# Side-chain changes in a nanobody against a DinB family protein

The target was a DinB family protein from Flavobacteriaceae.

Target sequence: MNVDVIKKQIAIHLDGGKAFMPIQNLITEIPYDKLGIRPHNLPYSIYELFYHIIFAQKDILDYSNSKAYSAANWPKDYWPEKQKPNNEEEWEDLKAQFFRDKESLKTFFTSEENALDDVVLNSTEHTIIRQVLLVIEHNAYHTGQLLLLCRLLEIHDN

Starting nanobody sequence: AVQLQASGGGFVQPGGSLRLSCAASGFTVSDAVMGWFRQAPGKEREFVSAIPGANRGKFYADSVKGRFTISRDNSKNTVYLQMNSLRAEDTATYYCAAALDIFSKDGRFDYWGQGTQVTVSS

The two are predicted to dock like this:
Amino acid sequence: MNVDVIKKQIAIHLDGGKAFMPIQNLITEIPYDKLGIRPHNLPYSIYELFYHIIFAQKDILDYSNSKAYSAANWPKDYWPEKQKPNNEEEWEDLKAQFFRDKESLKTFFTSEENALDDVVLNSTEHTIIRQVLLVIEHNAYHTGQLLLLCRLLEIHDN
Amino acid sequence: AVQLQASGGGFVQPGGSLRLSCAASGFTVSDAVMGWFRQAPGKEREFVSAIPGANRGKFYADSVKGRFTISRDNSKNTVYLQMNSLRAEDTATYYCAAALDIFSKDGRFDYWGQGTQVTVSS
Repeated sequence: MNVDVIKKQIAIHLDGGKAFMPIQNLITEIPYDKLGIRPHNLPYSIYELFYHIIFAQKDILDYSNSKAYSAANWPKDYWPEKQKPNNEEEWEDLKAQFFRDKESLKTFFTSEENALDDVVLNSTEHTIIRQVLLVIEHNAYHTGQLLLLCRLLEIHDN
Repeated sequence: AVQLQASGGGFVQPGGSLRLSCAASGFTVSDAVMGWFRQAPGKEREFVSAIPGANRGKFYADSVKGRFTISRDNSKNTVYLQMNSLRAEDTATYYCAAALDIFSKDGRFDYWGQGTQVTVSS
């Protein structure tokens, strides 16, 4: 098995866009005033869902490699307490955090120091490859929901 | 099919100890949030303890903190509740439960075991 080929593929899948539009392309199209709308009695807005994606991504990374990791309170901490950002600056900061954290994920998961079958720092059983697949699966699942929300709000026209 | 089998209940005197087991099939316990709940006769089911997918996170109801310990044995796909310093008010049917959506917004446990009886009486 060629580990370099697998790690290259991991970086591609963390970026997304191979089967459907990646999150980064969706998020650049969204008007600020639409971020807090929960259409059709859905239990989340675009803001809430994007916050959740960022939180889960960061939590998976910290669980994997942070000596200071403290488990979040499930389910409360995984979702924001508010339905929309306080202001445009908060929204821009969230988008910036998403990109920074994605680069940190790619750096960690593709590092030559990490074997894919190594058990991660804060676990007795979860391997690096398990963590990678969890992030990819979770992001793909919620990208579908984000696209649906954008269409319901008439933001995305194709 | 997902199944949860709770066992280890019984009679114990106040101050005694019991260890409950919850054997799971149809999913891996380390990939789920596993929990214990209890229901005394005539009362609402109440939360006792939970262990999320990370081995290091554990939650306890205030009434059991310091006396009960939740743990997981992945080789047996089993979750345990060690109950020490038992009191009469701990008498209940104890249920194990699983949440397979570990990123859930509502914190719902989707699967429930049949329960095991714990009776604390002098």

Every structure and every statement about binding here rests on computation rather than experiment.

## 1. K105L

K105L, in the binder's CDR3, ranked worse than the starting design. The lysine, although near target R38, had formed a salt bridge with target E48, hydrogen-bonded to the P43 backbone and rested against W79. Leucine's side chain can make neither polar contact, a plausible cost, but the variant could not be placed reliably.

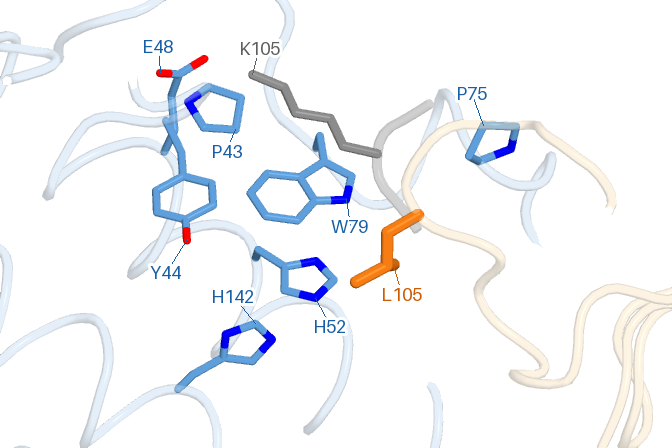
K105L laid onto the earlier pose near target P43, E48 and W79, with the old side chain gray, the new one orange and target residues blue. These views use one predicted model apiece and draw its polar contacts as dashes; the discussion ignores those that don't recur across predictions.

## 2. F59Y

The CDR2 change F59Y left the ranking about level and was not kept. Tyrosine preserved phenylalanine's contact with target N73, reached W74 and hydrogen-bonded to the backbone of A72 and W74. These bonds may only have repaid the cost of taking the hydroxyl out of water.

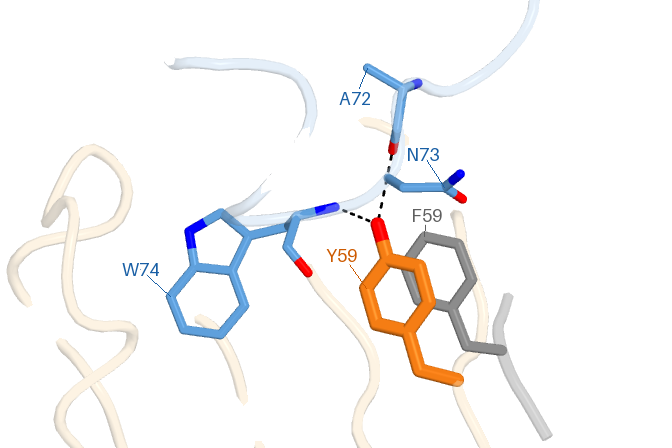
F59Y beside target A72, N73 and W74.

## 3. A54F

With A54F in CDR2, the variant ranked far better and became the incumbent. Alanine had touched target Y63, whereas phenylalanine lay against target W74 and Y78. Binder N55 also gained hydrogen bonds to target Y78 and the A72 backbone. The ring probably filled an aromatic patch beyond a methyl group's reach.

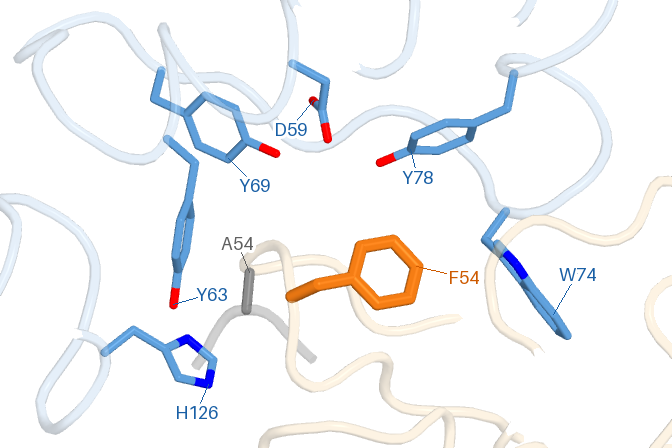
A54F with target Y63, W74 and Y78.

## 4. V33I and R56S

Together, V33I in CDR1 and R56S in CDR2 ranked better, and both were carried forward. Isoleucine, like valine, contacted target W74, while serine exchanged arginine's hydrogen bond to target N122 for contact with Y69. Binder F103 gained target E137, although binder F109 left target W74. Fuller packing at 33 or less bulk at 56 could have helped, but neither change was tested alone.

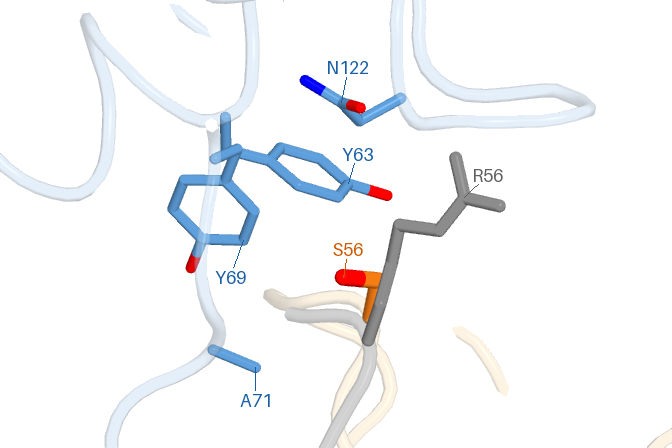
R56S with target Y69 and N122.

## 5. N55F

N55F in CDR2 ranked far worse. Asparagine had sat against target Y69 and A71, hydrogen-bonding to Y78 and the A72 backbone. No dependable pose emerged for the variant, but a bulky, nonpolar ring presumably could not replace that amide.

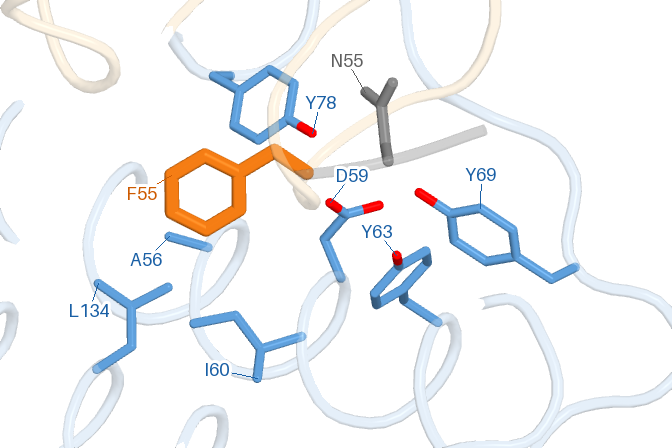
N55F near target Y63, Y69 and Y78.

## 6. S30D

S30D in CDR1 ranked better and joined the incumbent. Serine had hydrogen-bonded to target E125 and, through its backbone, to H126. Aspartate bonded to H126 and formed a salt bridge with target R130, which binder D31 relinquished. Binder G53 gained a backbone bond to target H126, and binder N55 traded its bond to target A72 for one to Y69. This network apparently outweighed placing a negative charge near E125.

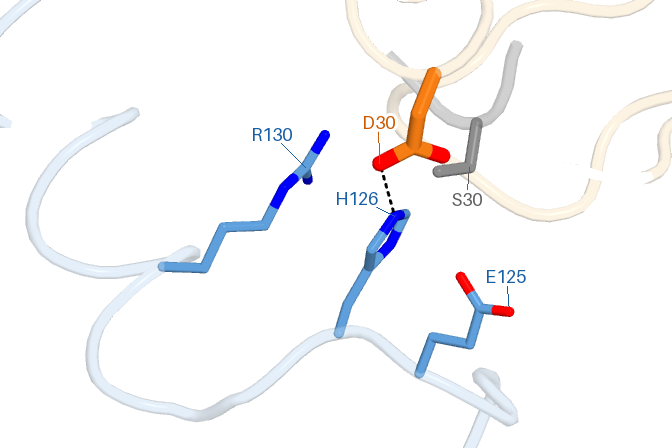
S30D beside target E125, H126 and R130.

## 7. K105W

The K105W variant ranked far worse than the incumbent. Tryptophan touched target P43 and W79 but lacked lysine's salt bridge to E48 and hydrogen bond to P43. Binder F103 also shifted from target L134, E137 and Y141 toward H52, A56 and Y78, suggesting that the bulk disturbed CDR3.

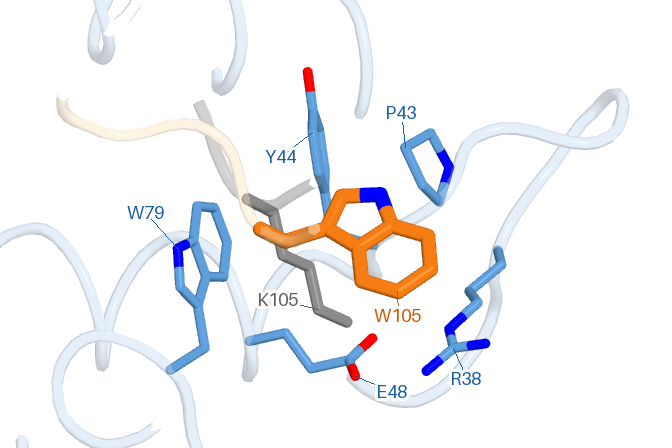
K105W with target P43, E48 and W79.

## 8. N55F

Tried again with binder D30 in place, N55F ranked far worse. Phenylalanine touched only target Y78, where asparagine had contacted Y63 and hydrogen-bonded to Y69 and Y78. Binder D30 lost its bridge to target R130, and binder F54 lost target W74. The small amide therefore seemed to support contacts beyond its own.

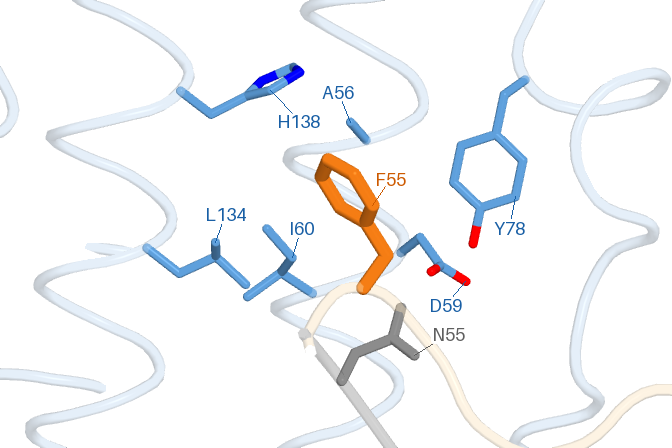
N55F near target D59, Y78 and L134, with the old binder laid onto the new pose.

## 9. D30Q

D30Q produced a worse ranking. Glutamine hydrogen-bonded to target E125 but gave up aspartate's contacts with H126 and R130. Pairing with the arginine appeared to matter more than relieving repulsion from the glutamate.

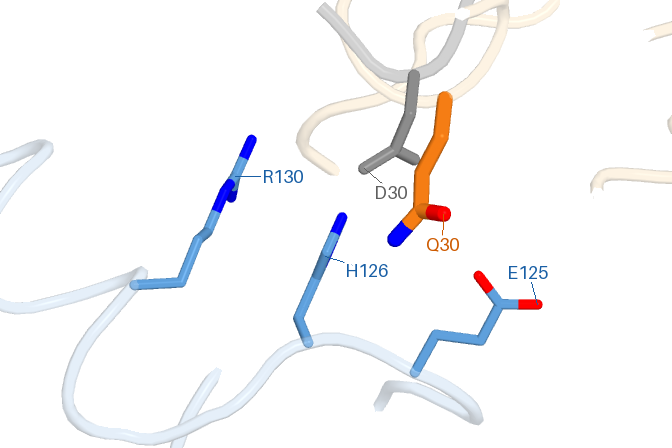
D30Q beside target E125, H126 and R130.

## 10. G57T and K105F

Combining G57T in CDR2 with K105F ranked far worse. Glycine had only grazed target A71, while lysine had supplied the charge opposite target E48. The variant's placement was too uncertain to read contacts from, and either change could have contributed.

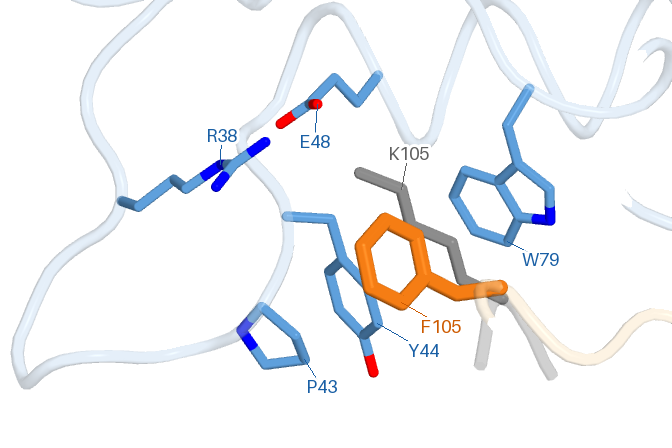
K105F near target P43, E48 and W79.

## 11. G53E

A far worse ranking followed G53E in CDR2. Glutamate kept glycine's backbone bond to target H126 and added both a backbone bond and a salt bridge to R130. However, binder D30 lost its hold on both residues, so the two acids probably competed for one site.

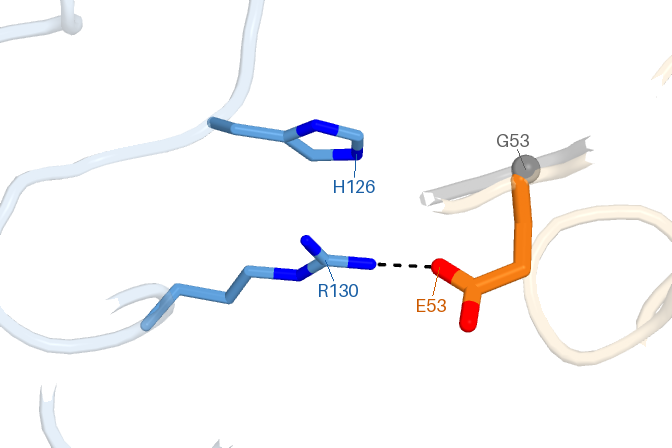
G53E with target H126 and R130.

## 12. F59L

F59L ranked about the same, leaving the incumbent in place. Leucine retained contact with target N73 but not A72, while binder N55 moved from target Y63 and Y69 to the A72 backbone. An aromatic ring seemed dispensable at binder position 59.

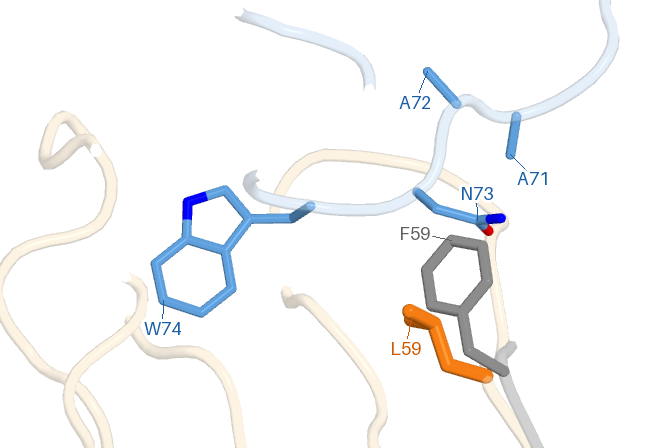
F59L beside target A72 and N73.

## 13. G53Y and F103I

The variant carrying G53Y and the CDR3 change F103I ranked far worse. The backbone bond from binder position 53 switched from target H126 to R130. Phenylalanine had spanned target L134, E137, H138 and Y141, whereas isoleucine reached only Y141 and H142. Crowding in CDR2, poorer coverage of that helix, or both may have been responsible.

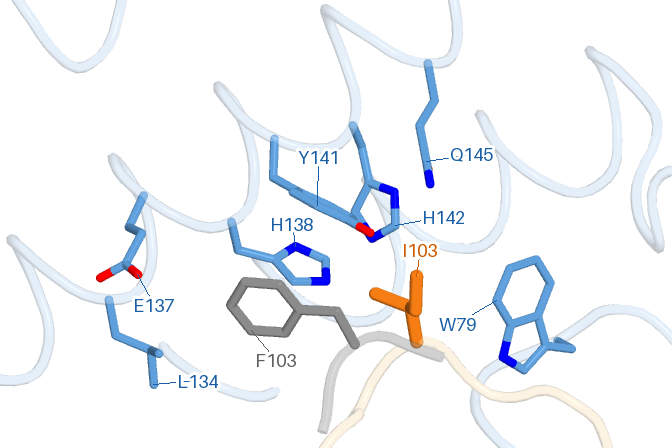
F103I with target L134, E137, H138, Y141 and H142.

## 14. K105M

K105M ranked worse. Methionine fitted against target P43, Y44, E48 and W79, but without lysine's salt bridge or hydrogen bond. Because the two side chains have similar shapes, the result pointed to the charged amine as the useful feature.

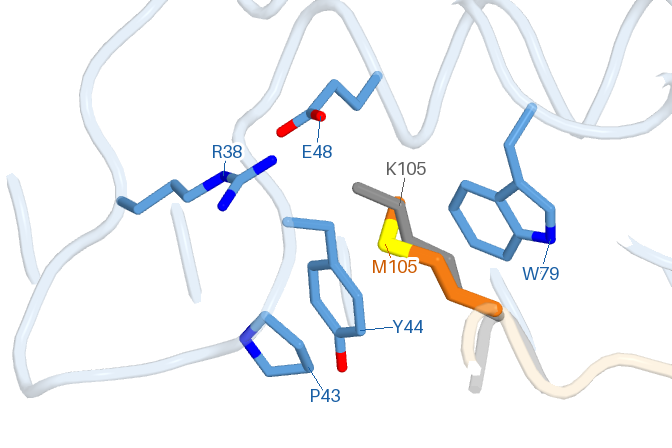
K105M among target P43, Y44, E48 and W79.

## 15. G57L

With G57L, the design ranked far worse. Leucine turned glycine's marginal contact with target A71 into packing against Y69 and A71. Yet binder A99 lost target W74, and binder F103 lost target L134 and E137. A side chain here may have altered the loop's shape or the binder's seating.

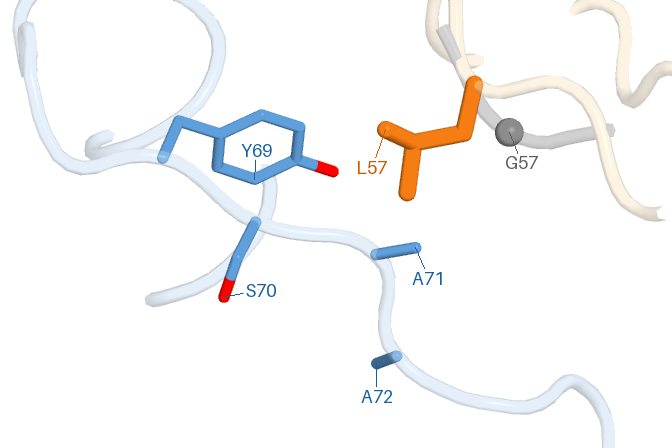
G57L beside target Y69 and A71.

## 16. F54Y and I102V

F54Y paired with I102V in CDR3 ranked worse. Tyrosine kept target Y78 but lost W74, while valine preserved isoleucine's backbone bond to W74. Binder G53 also lost its bond to target H126. The added hydroxyl may have suited the aromatic patch poorly, though a cost from the smaller valine could not be excluded.

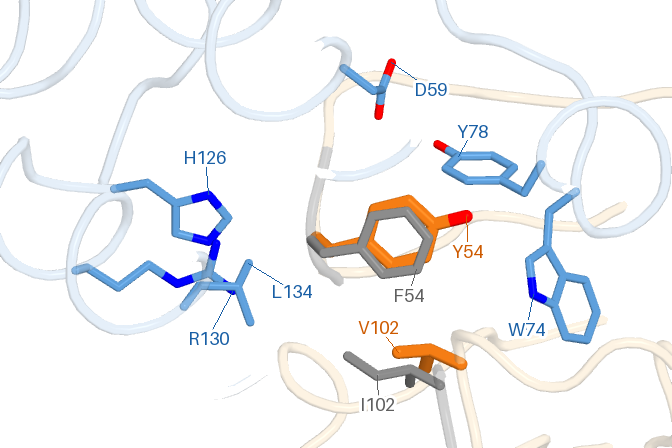
F54Y and I102V with target W74, Y78 and H126.

## 17. F59T and F103L

The combination of F59T and F103L ranked worse. Threonine replaced packing against target A72 and N73 with a hydrogen bond to N73. Leucine held target H138 and Y141 but not L134 or E137. Reduced coverage of the helix was a plausible cause, although the two changes were not separated.

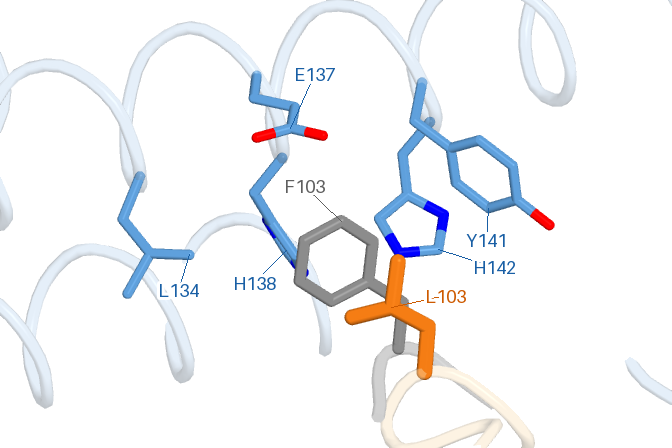
F103L with target L134, E137, H138 and Y141.

## The final design and what the predictions favored

The best design was variant 6, carrying S30D, V33I, A54F and R56S. It ranked far better than the start, and its interface was predicted with moderate confidence.

Final sequence: AVQLQASGGGFVQPGGSLRLSCAASGFTVDDAIMGWFRQAPGKEREFVSAIPGFNSGKFYADSVKGRFTISRDNSKNTVYLQMNSLRAEDTATYYCAAALDIFSKDGRFDYWGQGTQVTVSS

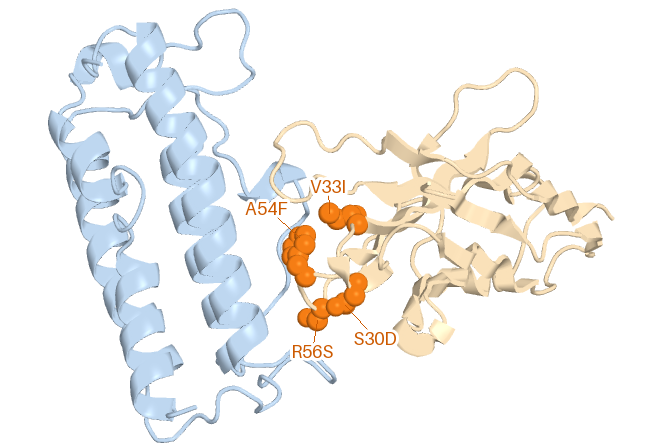
The final complex, with the target pale blue, the binder pale orange and side chains that differ from the start as orange spheres.

Around target W74 and Y78, the predictions favored phenylalanine at binder position 54 beside a hydrogen-bonding asparagine at 55. Binder I33 and S56 were favored as a pair. Two charges complemented this packing: aspartate at 30, facing target H126 and R130, and lysine at 105, facing target E48. Phenylalanine at 103 covered the target helix from L134 to Y141, though its replacements were tested only alongside other changes. Binder position 59 accepted phenylalanine, tyrosine or leucine.

The predictions disfavored uncharged replacements at 30 or 105, a bulky ring at 55, and larger residues in place of glycines 53 and 57. At those glycines, new local contacts came with losses elsewhere in the interface.